# Side-chain swaps in a minibinder against HscB

The target was the co-chaperone HscB from Xenorhabdus nematophila: MDYFTLFGLPARYALDRELLATRYQELQRQFHPDRFANQPEREKTLALQQATTINTGYQTLKHPLKRAEYMLSQQGFDLSNEQHTMQDTAFLMQQLELREELDAIEHSSDTEAVLSGFSSRLNKMIKTRREQMEQQLDAAEWLIAADTVRKLRFLDKLQQQVEQLEERLLGDF

The starting design was a minibinder of 79 residues: SVPELIQKIPEALAVYYQLNNIEDRLDMIESDAKDIGPGAEGTLEAVAEAKEKLNKLLEIVEEEFRILREELRRERAAQ

Folding the sequences together gives this model.
Amino acid sequence: MDYFTLFGLPARYALDRELLATRYQELQRQFHPDRFANQPEREKTLALQQATTINTGYQTLKHPLKRAEYMLSQQGFDLSNEQHTMQDTAFLMQQLELREELDAIEHSSDTEAVLSGFSSRLNKMIKTRREQMEQQLDAAEWLIAADTVRKLRFLDKLQQQVEQLEERLLGDF
Amino acid sequence: SVPELIQKIPEALAVYYQLNNIEDRLDMIESDAKDIGPGAEGTLEAVAEAKEKLNKLLEIVEEEFRILREELRRERAAQ
């Protein structure tokens, strides 16, 4: 049983976040440990396993990139395929250049303002590719969607590094 | 030569891609271990150690790629 079926949702990337949360809460109540307190140990173990699956499924479907990776895995796409990424050397070179730019920002005289501009640029790149990813997944363009997701993993990681630097700068005050 | 330097770029990028995939998997393990809370301290410690070693490898690859691009620039300027 896949996670979309588990939560009673259409197998699409575009989903109703409110409905997902509602279905999660219903399932969480149904398999709460308190309901199995007087059951044999085997039944308690099965209930705990089901609660874990429900939690993992919710965290997977609520997160945009994890949801996409899950959908691609159901179609047999291995996102750790290094040979596919080597074919887009321009993107990887761009990522290395962005990393160097970020490292240089830390040592700049106007770090906070330059970092804010860098973050804004990066967010626009992420937004553009997320829109493409959604369209590609819902159109069942799995090969192209896998490529878009691979690129988004790099960009999201870089944005996390930006957030960490922003947090460090605030902590220095 | 320029042809020889250009042949090295795909290999360096392949290593960089693989190291980033490993980092992604470590981040997933870290997240799962934090959700467990008490009892996962050994896993969190192992992940932190692995991420430290991985960061060193990423720094080496990033520096090697910077050197490779500079060598390519010099070779093109000499032609």

All structures and binding outcomes here are predictions, with no experimental measurement behind them.

The site lay mainly on helices, where target L92, M93, L96 and F154 formed a hydrophobic patch. Binder L13, Y16 and Y17, on helix 1, and F65, on helix 2, covered it. Charged residues bordered the patch: target R153 and K157 faced binder helix 1, while target E97, R99 and E100 faced helix 2. Each mutant was built on and compared with the reference, the best design up to that point.

## 1. Y17Q and N21Y

Swapping in Y17Q and N21Y left predicted binding about the same. Binder Y17 had rested on target T85 and F154, and binder N21 had hydrogen-bonded to target R153. The mutant could not be placed reliably, so this tolerance went unexplained. The starting design remained the reference.

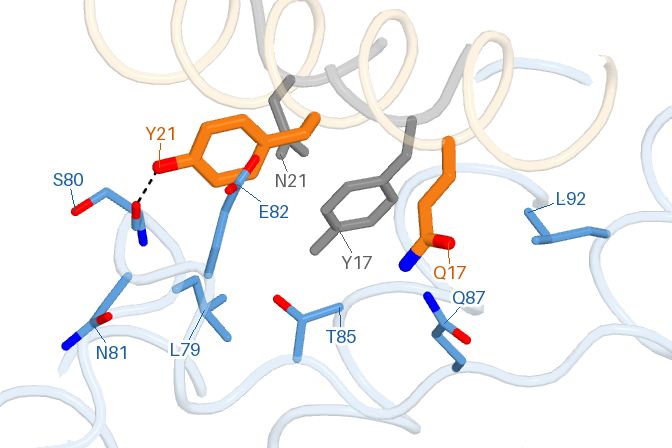
Y17Q and N21Y near target E82, T85 and L92, with old side chains gray, new ones orange and target residues blue. Each close-up shows one of several predicted models, with close polar atoms joined by dashes; some don't hold up in repeat predictions, and the text doesn't count them.

## 2. E62W

The E62W mutant was predicted to bind more weakly. On helix 2, binder E62 had touched target L96 and formed a salt bridge with R99. Tryptophan's position was uncertain, but losing the charge pair or adding bulk could account for the result.

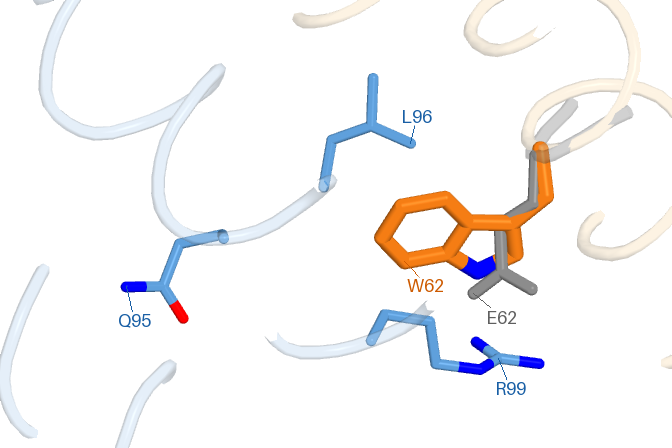
E62W beside target Q95, L96 and R99.

## 3. A14E, N20W and E23W

Together, A14E, N20W and E23W made little difference to predicted binding and were not kept. Both tryptophans lay against target K157, but the hydrogen bonding and salt bridge to that lysine disappeared. Binder E14 gained a hydrogen bond to target T85, so gains and losses may have cancelled.

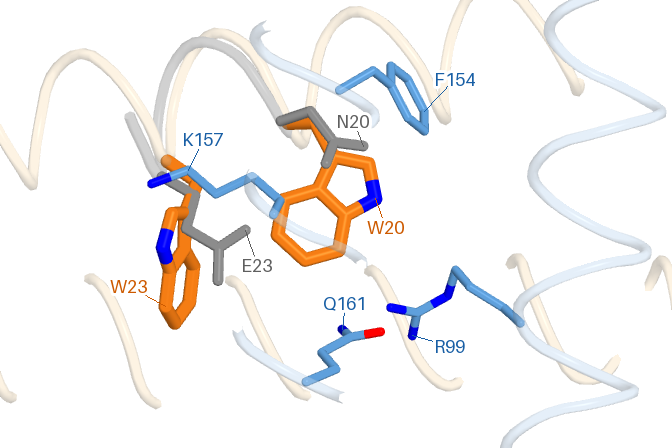
N20W and E23W near target F154 and K157.

## 4. A14S, E62R and F65K

Weaker binding was predicted for A14S, E62R and F65K, with no dependable bound structure. Binder A14 had lacked a steady partner. E62R reversed the charge facing target R99, and F65K put a charge where a ring had covered target M93 and L96. Either could have been costly.

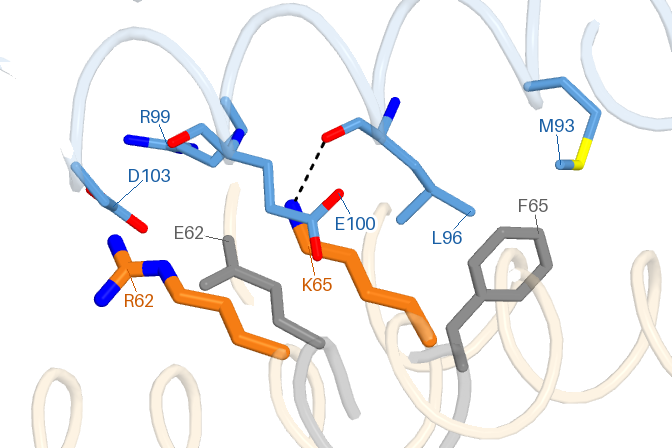
E62R and F65K near target M93, L96 and R99.

## 5. F65Q

With F65Q alone, the design was predicted to bind more weakly. Although the new contacts were uncertain, this swap isolated position 65. Polar glutamine was probably a poor substitute for phenylalanine against the nonpolar target residues M93 and L96.

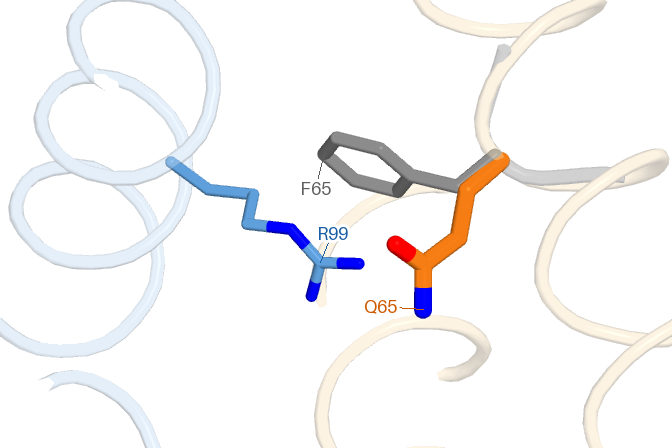
F65Q and target R99, with the old binder overlaid on the new pose.

## 6. Y17L, E23K and F65V

Combining Y17L, E23K and F65V also weakened predicted binding. No clear pose emerged. E23K turned the salt-bridge partner of target K157 into a like charge, while the other swaps removed rings from the hydrophobic patch. Valine may have been too short to reach target M93 and L96.

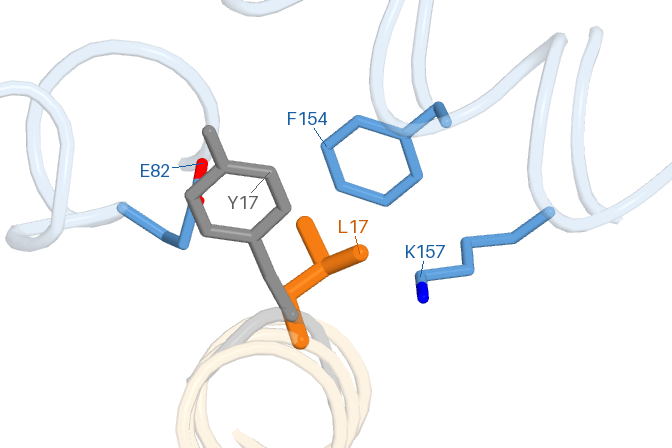
Y17L with target E82, F154 and K157, the old binder overlaid on the new pose.

## 7. Y17L

By itself, Y17L was predicted to bind about as tightly as the reference, which stayed in place. Whether leucine took over tyrosine's contacts with target T85 and F154 was unclear. Its neutrality suggested that E23K, F65V or both had caused the previous loss.

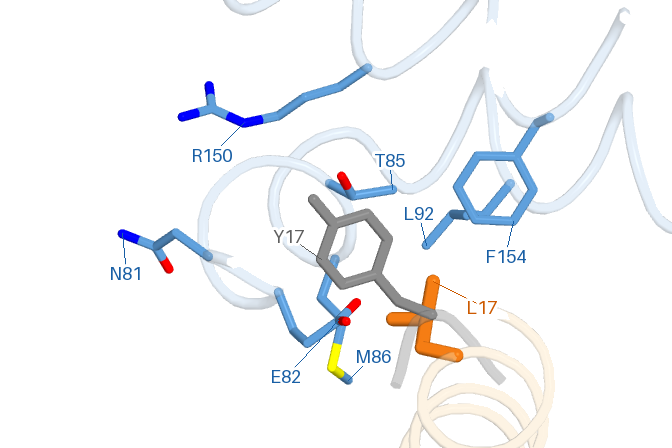
Y17L among target T85, M86, L92 and F154.

## 8. Y16Q, N20I and E62L

The mutant carrying Y16Q, N20I and E62L was predicted to bind more weakly. It gave up the ring that had covered target L96 and F154, the amide that had bonded to K157, and the acid paired with R99. The new arrangement was uncertain, and no single swap could be blamed.

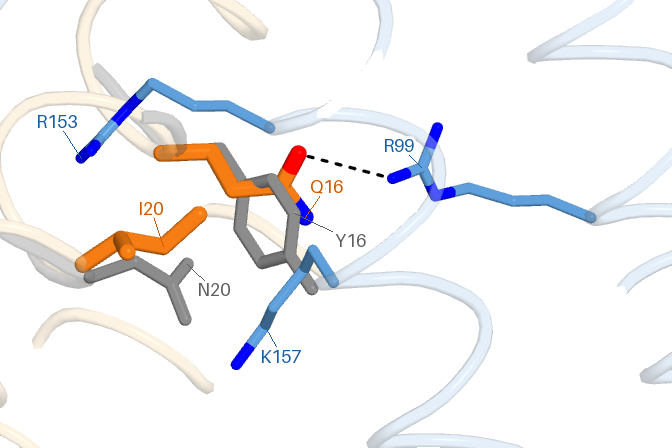
Y16Q and N20I with target R99, R153 and K157, the old binder overlaid on the new pose.

## 9. Y16F, N20I and P38E

Tighter binding was predicted for Y16F, N20I and P38E, and this mutant became the reference. Binder F16 kept tyrosine's contacts with target L96 and F154 and added L92, Q95 and R99. Removing the hydroxyl may have let the ring settle further into the patch.

Binder I20 still touched target F154 but made no hydrogen bond to K157, which also lost its salt bridge with binder E23. Position 38, in a binder loop, had no steady contact before or after. The contacts pointed to F16, though its effect was not isolated.

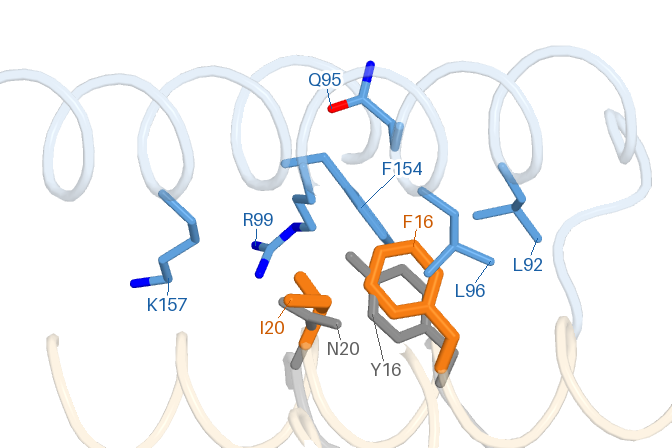
Y16F and N20I against target L92, L96, F154 and K157.

## 10. Y17V

The single swap Y17V was predicted to bind more tightly and was carried forward. Binder V17 kept the contacts with target M86, L92 and F154, while giving up T85 and a hydrogen bond to H84. Binder I20 now also reached target K157. A compact side chain may have let helix 1 sit better, outweighing the lost hydrogen bond.

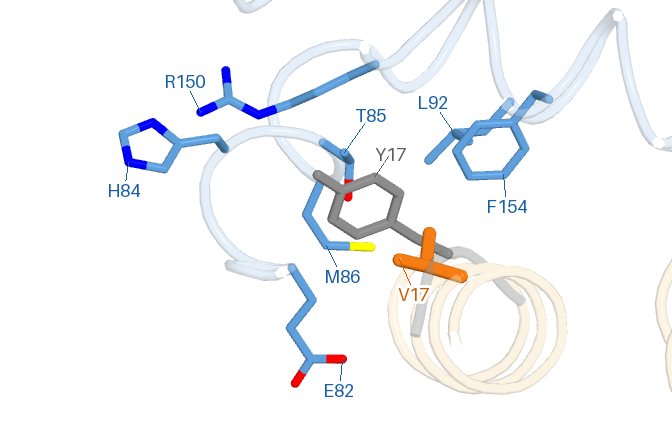
Y17V among target H84, M86, L92 and F154.

## 11. P10M and Q18H

With P10M and Q18H, the design was predicted to bind far more tightly, making it the new reference. Neither helix 1 position had held a steady contact. Now binder M10 lay on target T89, and binder H18 hydrogen-bonded to target E82. Binder N21 also bonded to the backbone of target S80, while binder V17 traded target F154 for T85.

The pair plausibly helped by extending the interface. Replacing proline, which lacks a backbone amide hydrogen, may also have steadied the helix.

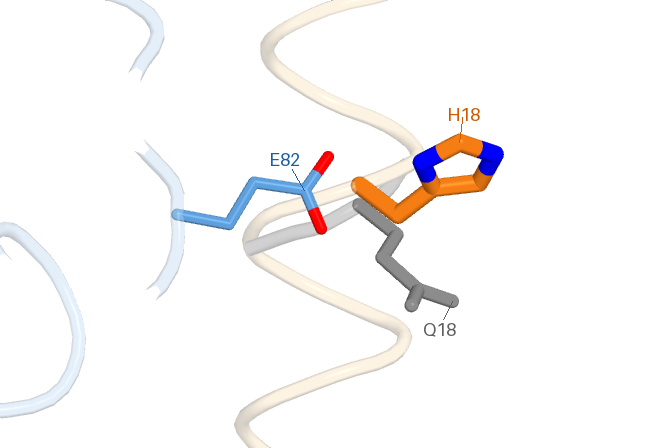
Q18H beside target E82.

## 12. F16Y and V17Y

Restoring both tyrosines through F16Y and V17Y made predicted binding far weaker and left the pose unresolved. Binder F16 had lain against target Q95, L96, R99 and F154, and binder V17 against target E82, T85, M86 and L92. The added hydroxyls and bulk probably fitted these surfaces poorly.

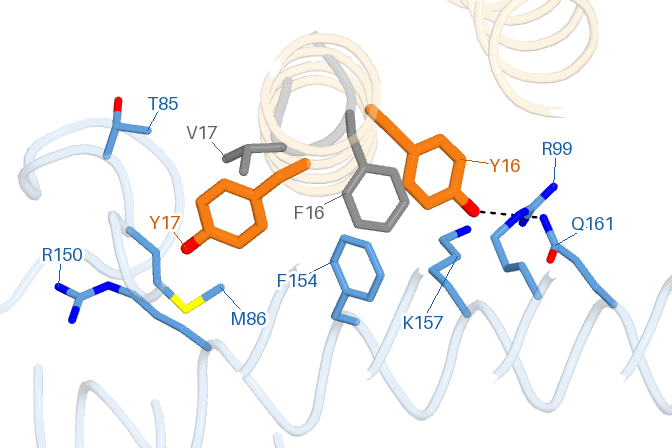
F16Y and V17Y near target T85, M86, R99 and F154.

## 13. F16V, N21R and D24E

The F16V, N21R and D24E mutant was predicted to bind far more weakly. Besides removing the central ring, it lengthened two polar side chains: binder N21 had bonded to target S80, E82 and R153, and binder D24 had paired with target R153 and K157. No trustworthy structure showed whether lost packing or disturbed polar geometry mattered more.

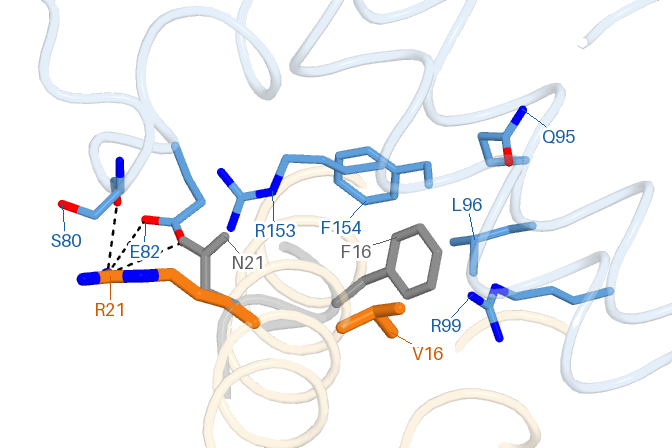
N21R and F16V near target S80, E82, L96 and R153.

## 14. M10K and H18Q

M10K and H18Q weakened predicted binding. Binder K10 lost methionine's contact with target T89, and binder Q18 touched target H84 in place of E82. Binder L13 and A14 also slipped off target M86. Lysine's charge may have made it less suited than methionine to lying against this surface.

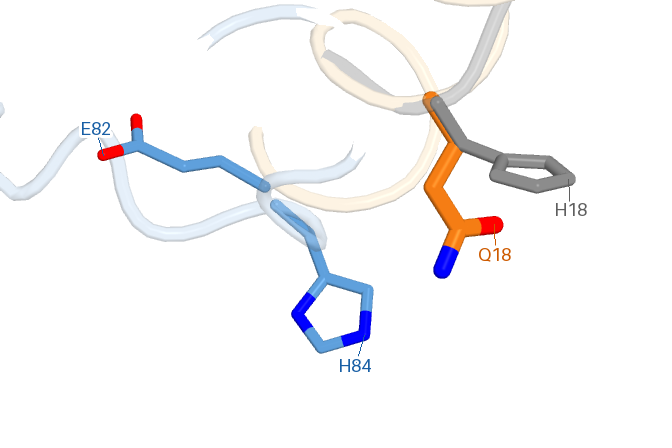
H18Q near target E82 and H84.

## 15. L13F and V17Y

Predicted binding was little changed by L13F and V17Y, and the reference stood. The binder shifted, however. Its F13 left target M86, T89 and M93 for Q95, L96 and F154, while its Y17 hydrogen-bonded to the backbone of target L79. The shift may have made room for the larger rings.

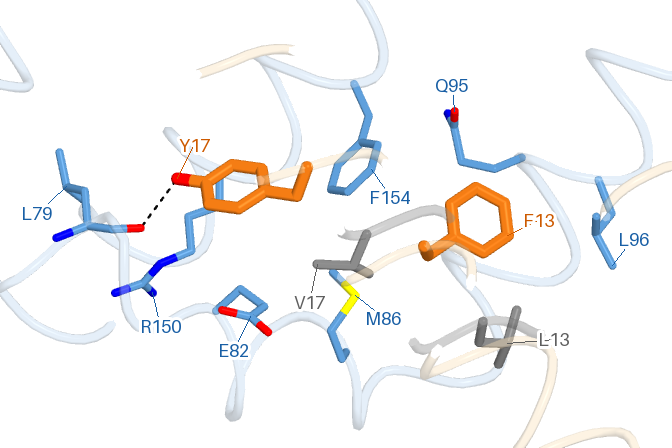
V17Y and L13F near target L79, E82, L96 and F154.

## 16. F16D and V17Y

Far weaker binding was predicted for F16D and V17Y, and the binder found no convincing placement. Aspartate put a charge where a ring had covered target L96 and F154. Since V17Y had been tolerated alongside L13F, losing F16 was the likelier cause.

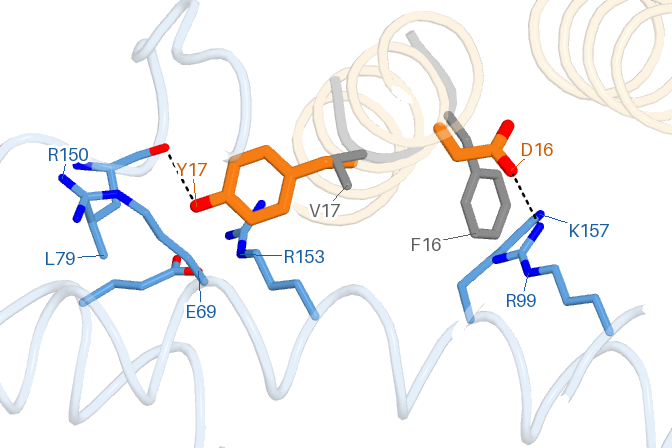
V17Y and F16D with target L79, R99 and R153, the old binder overlaid on the new pose.

## 17. H18Q, R25K and D35V

H18Q, R25K and D35V left predicted binding about level and were not retained. Binder Q18 preserved the hydrogen bond to target E82, binder K25 had no steady partner, and binder V35 touched target T52 and N55. Tolerance of glutamine here suggested that position 10 had mattered more than position 18 in mutants 11 and 14.

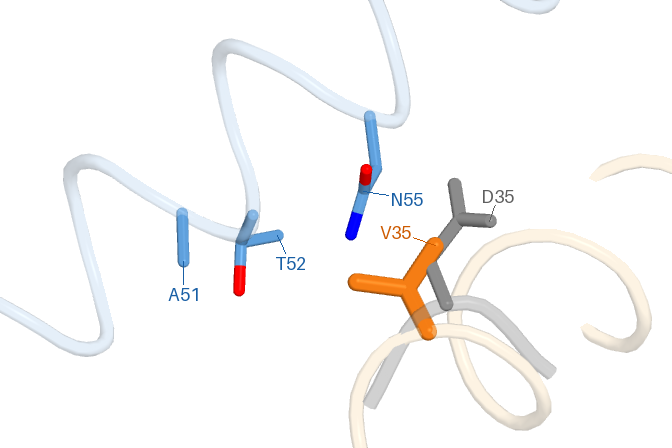
D35V with target A51, T52 and N55, the old binder overlaid on the new pose.

## The final design and what HscB favors

Mutant 11 was the best design, predicted to bind far more tightly than the start. It carried P10M, Y16F, Y17V, Q18H, N20I and P38E: SVPELIQKIMEALAVFVHLINIEDRLDMIESDAKDIGEGAEGTLEAVAEAKEKLNKLLEIVEEEFRILREELRRERAAQ

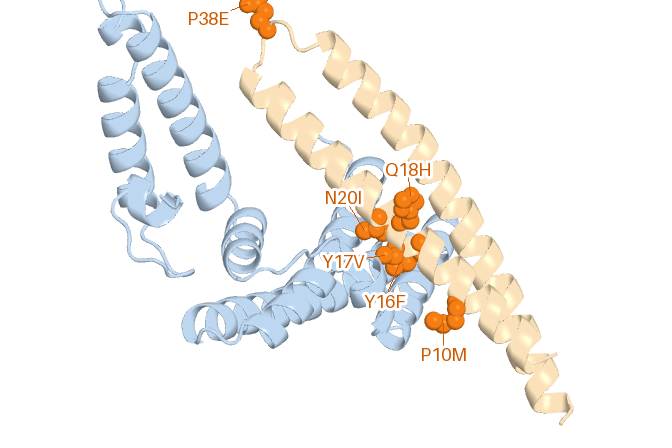
The final complex, with the target pale blue, the binder pale orange and side chains that differ from the start as orange spheres.

The predictions favored a nonpolar center on the binder: F16 over target L96 and F154, F65 over target M93 and L96, and L13 and a compact V17 against target M86 and L92. Binder M10 and I20 extended this face to target T89 and K157.

Around that center, they favored complementary polar groups. Binder H18 and N21 hydrogen-bonded to target E82, binder D24 and D27 paired with target K157, binder E62 with target R99, and binder R69 with target E97 and E100.

They argued against a polar residue at binder position 65 and tryptophan at 62. Less directly, since these swaps came in groups, they also disfavored small or polar residues at 16, lysine at 10, and positive charges facing target R99 or K157.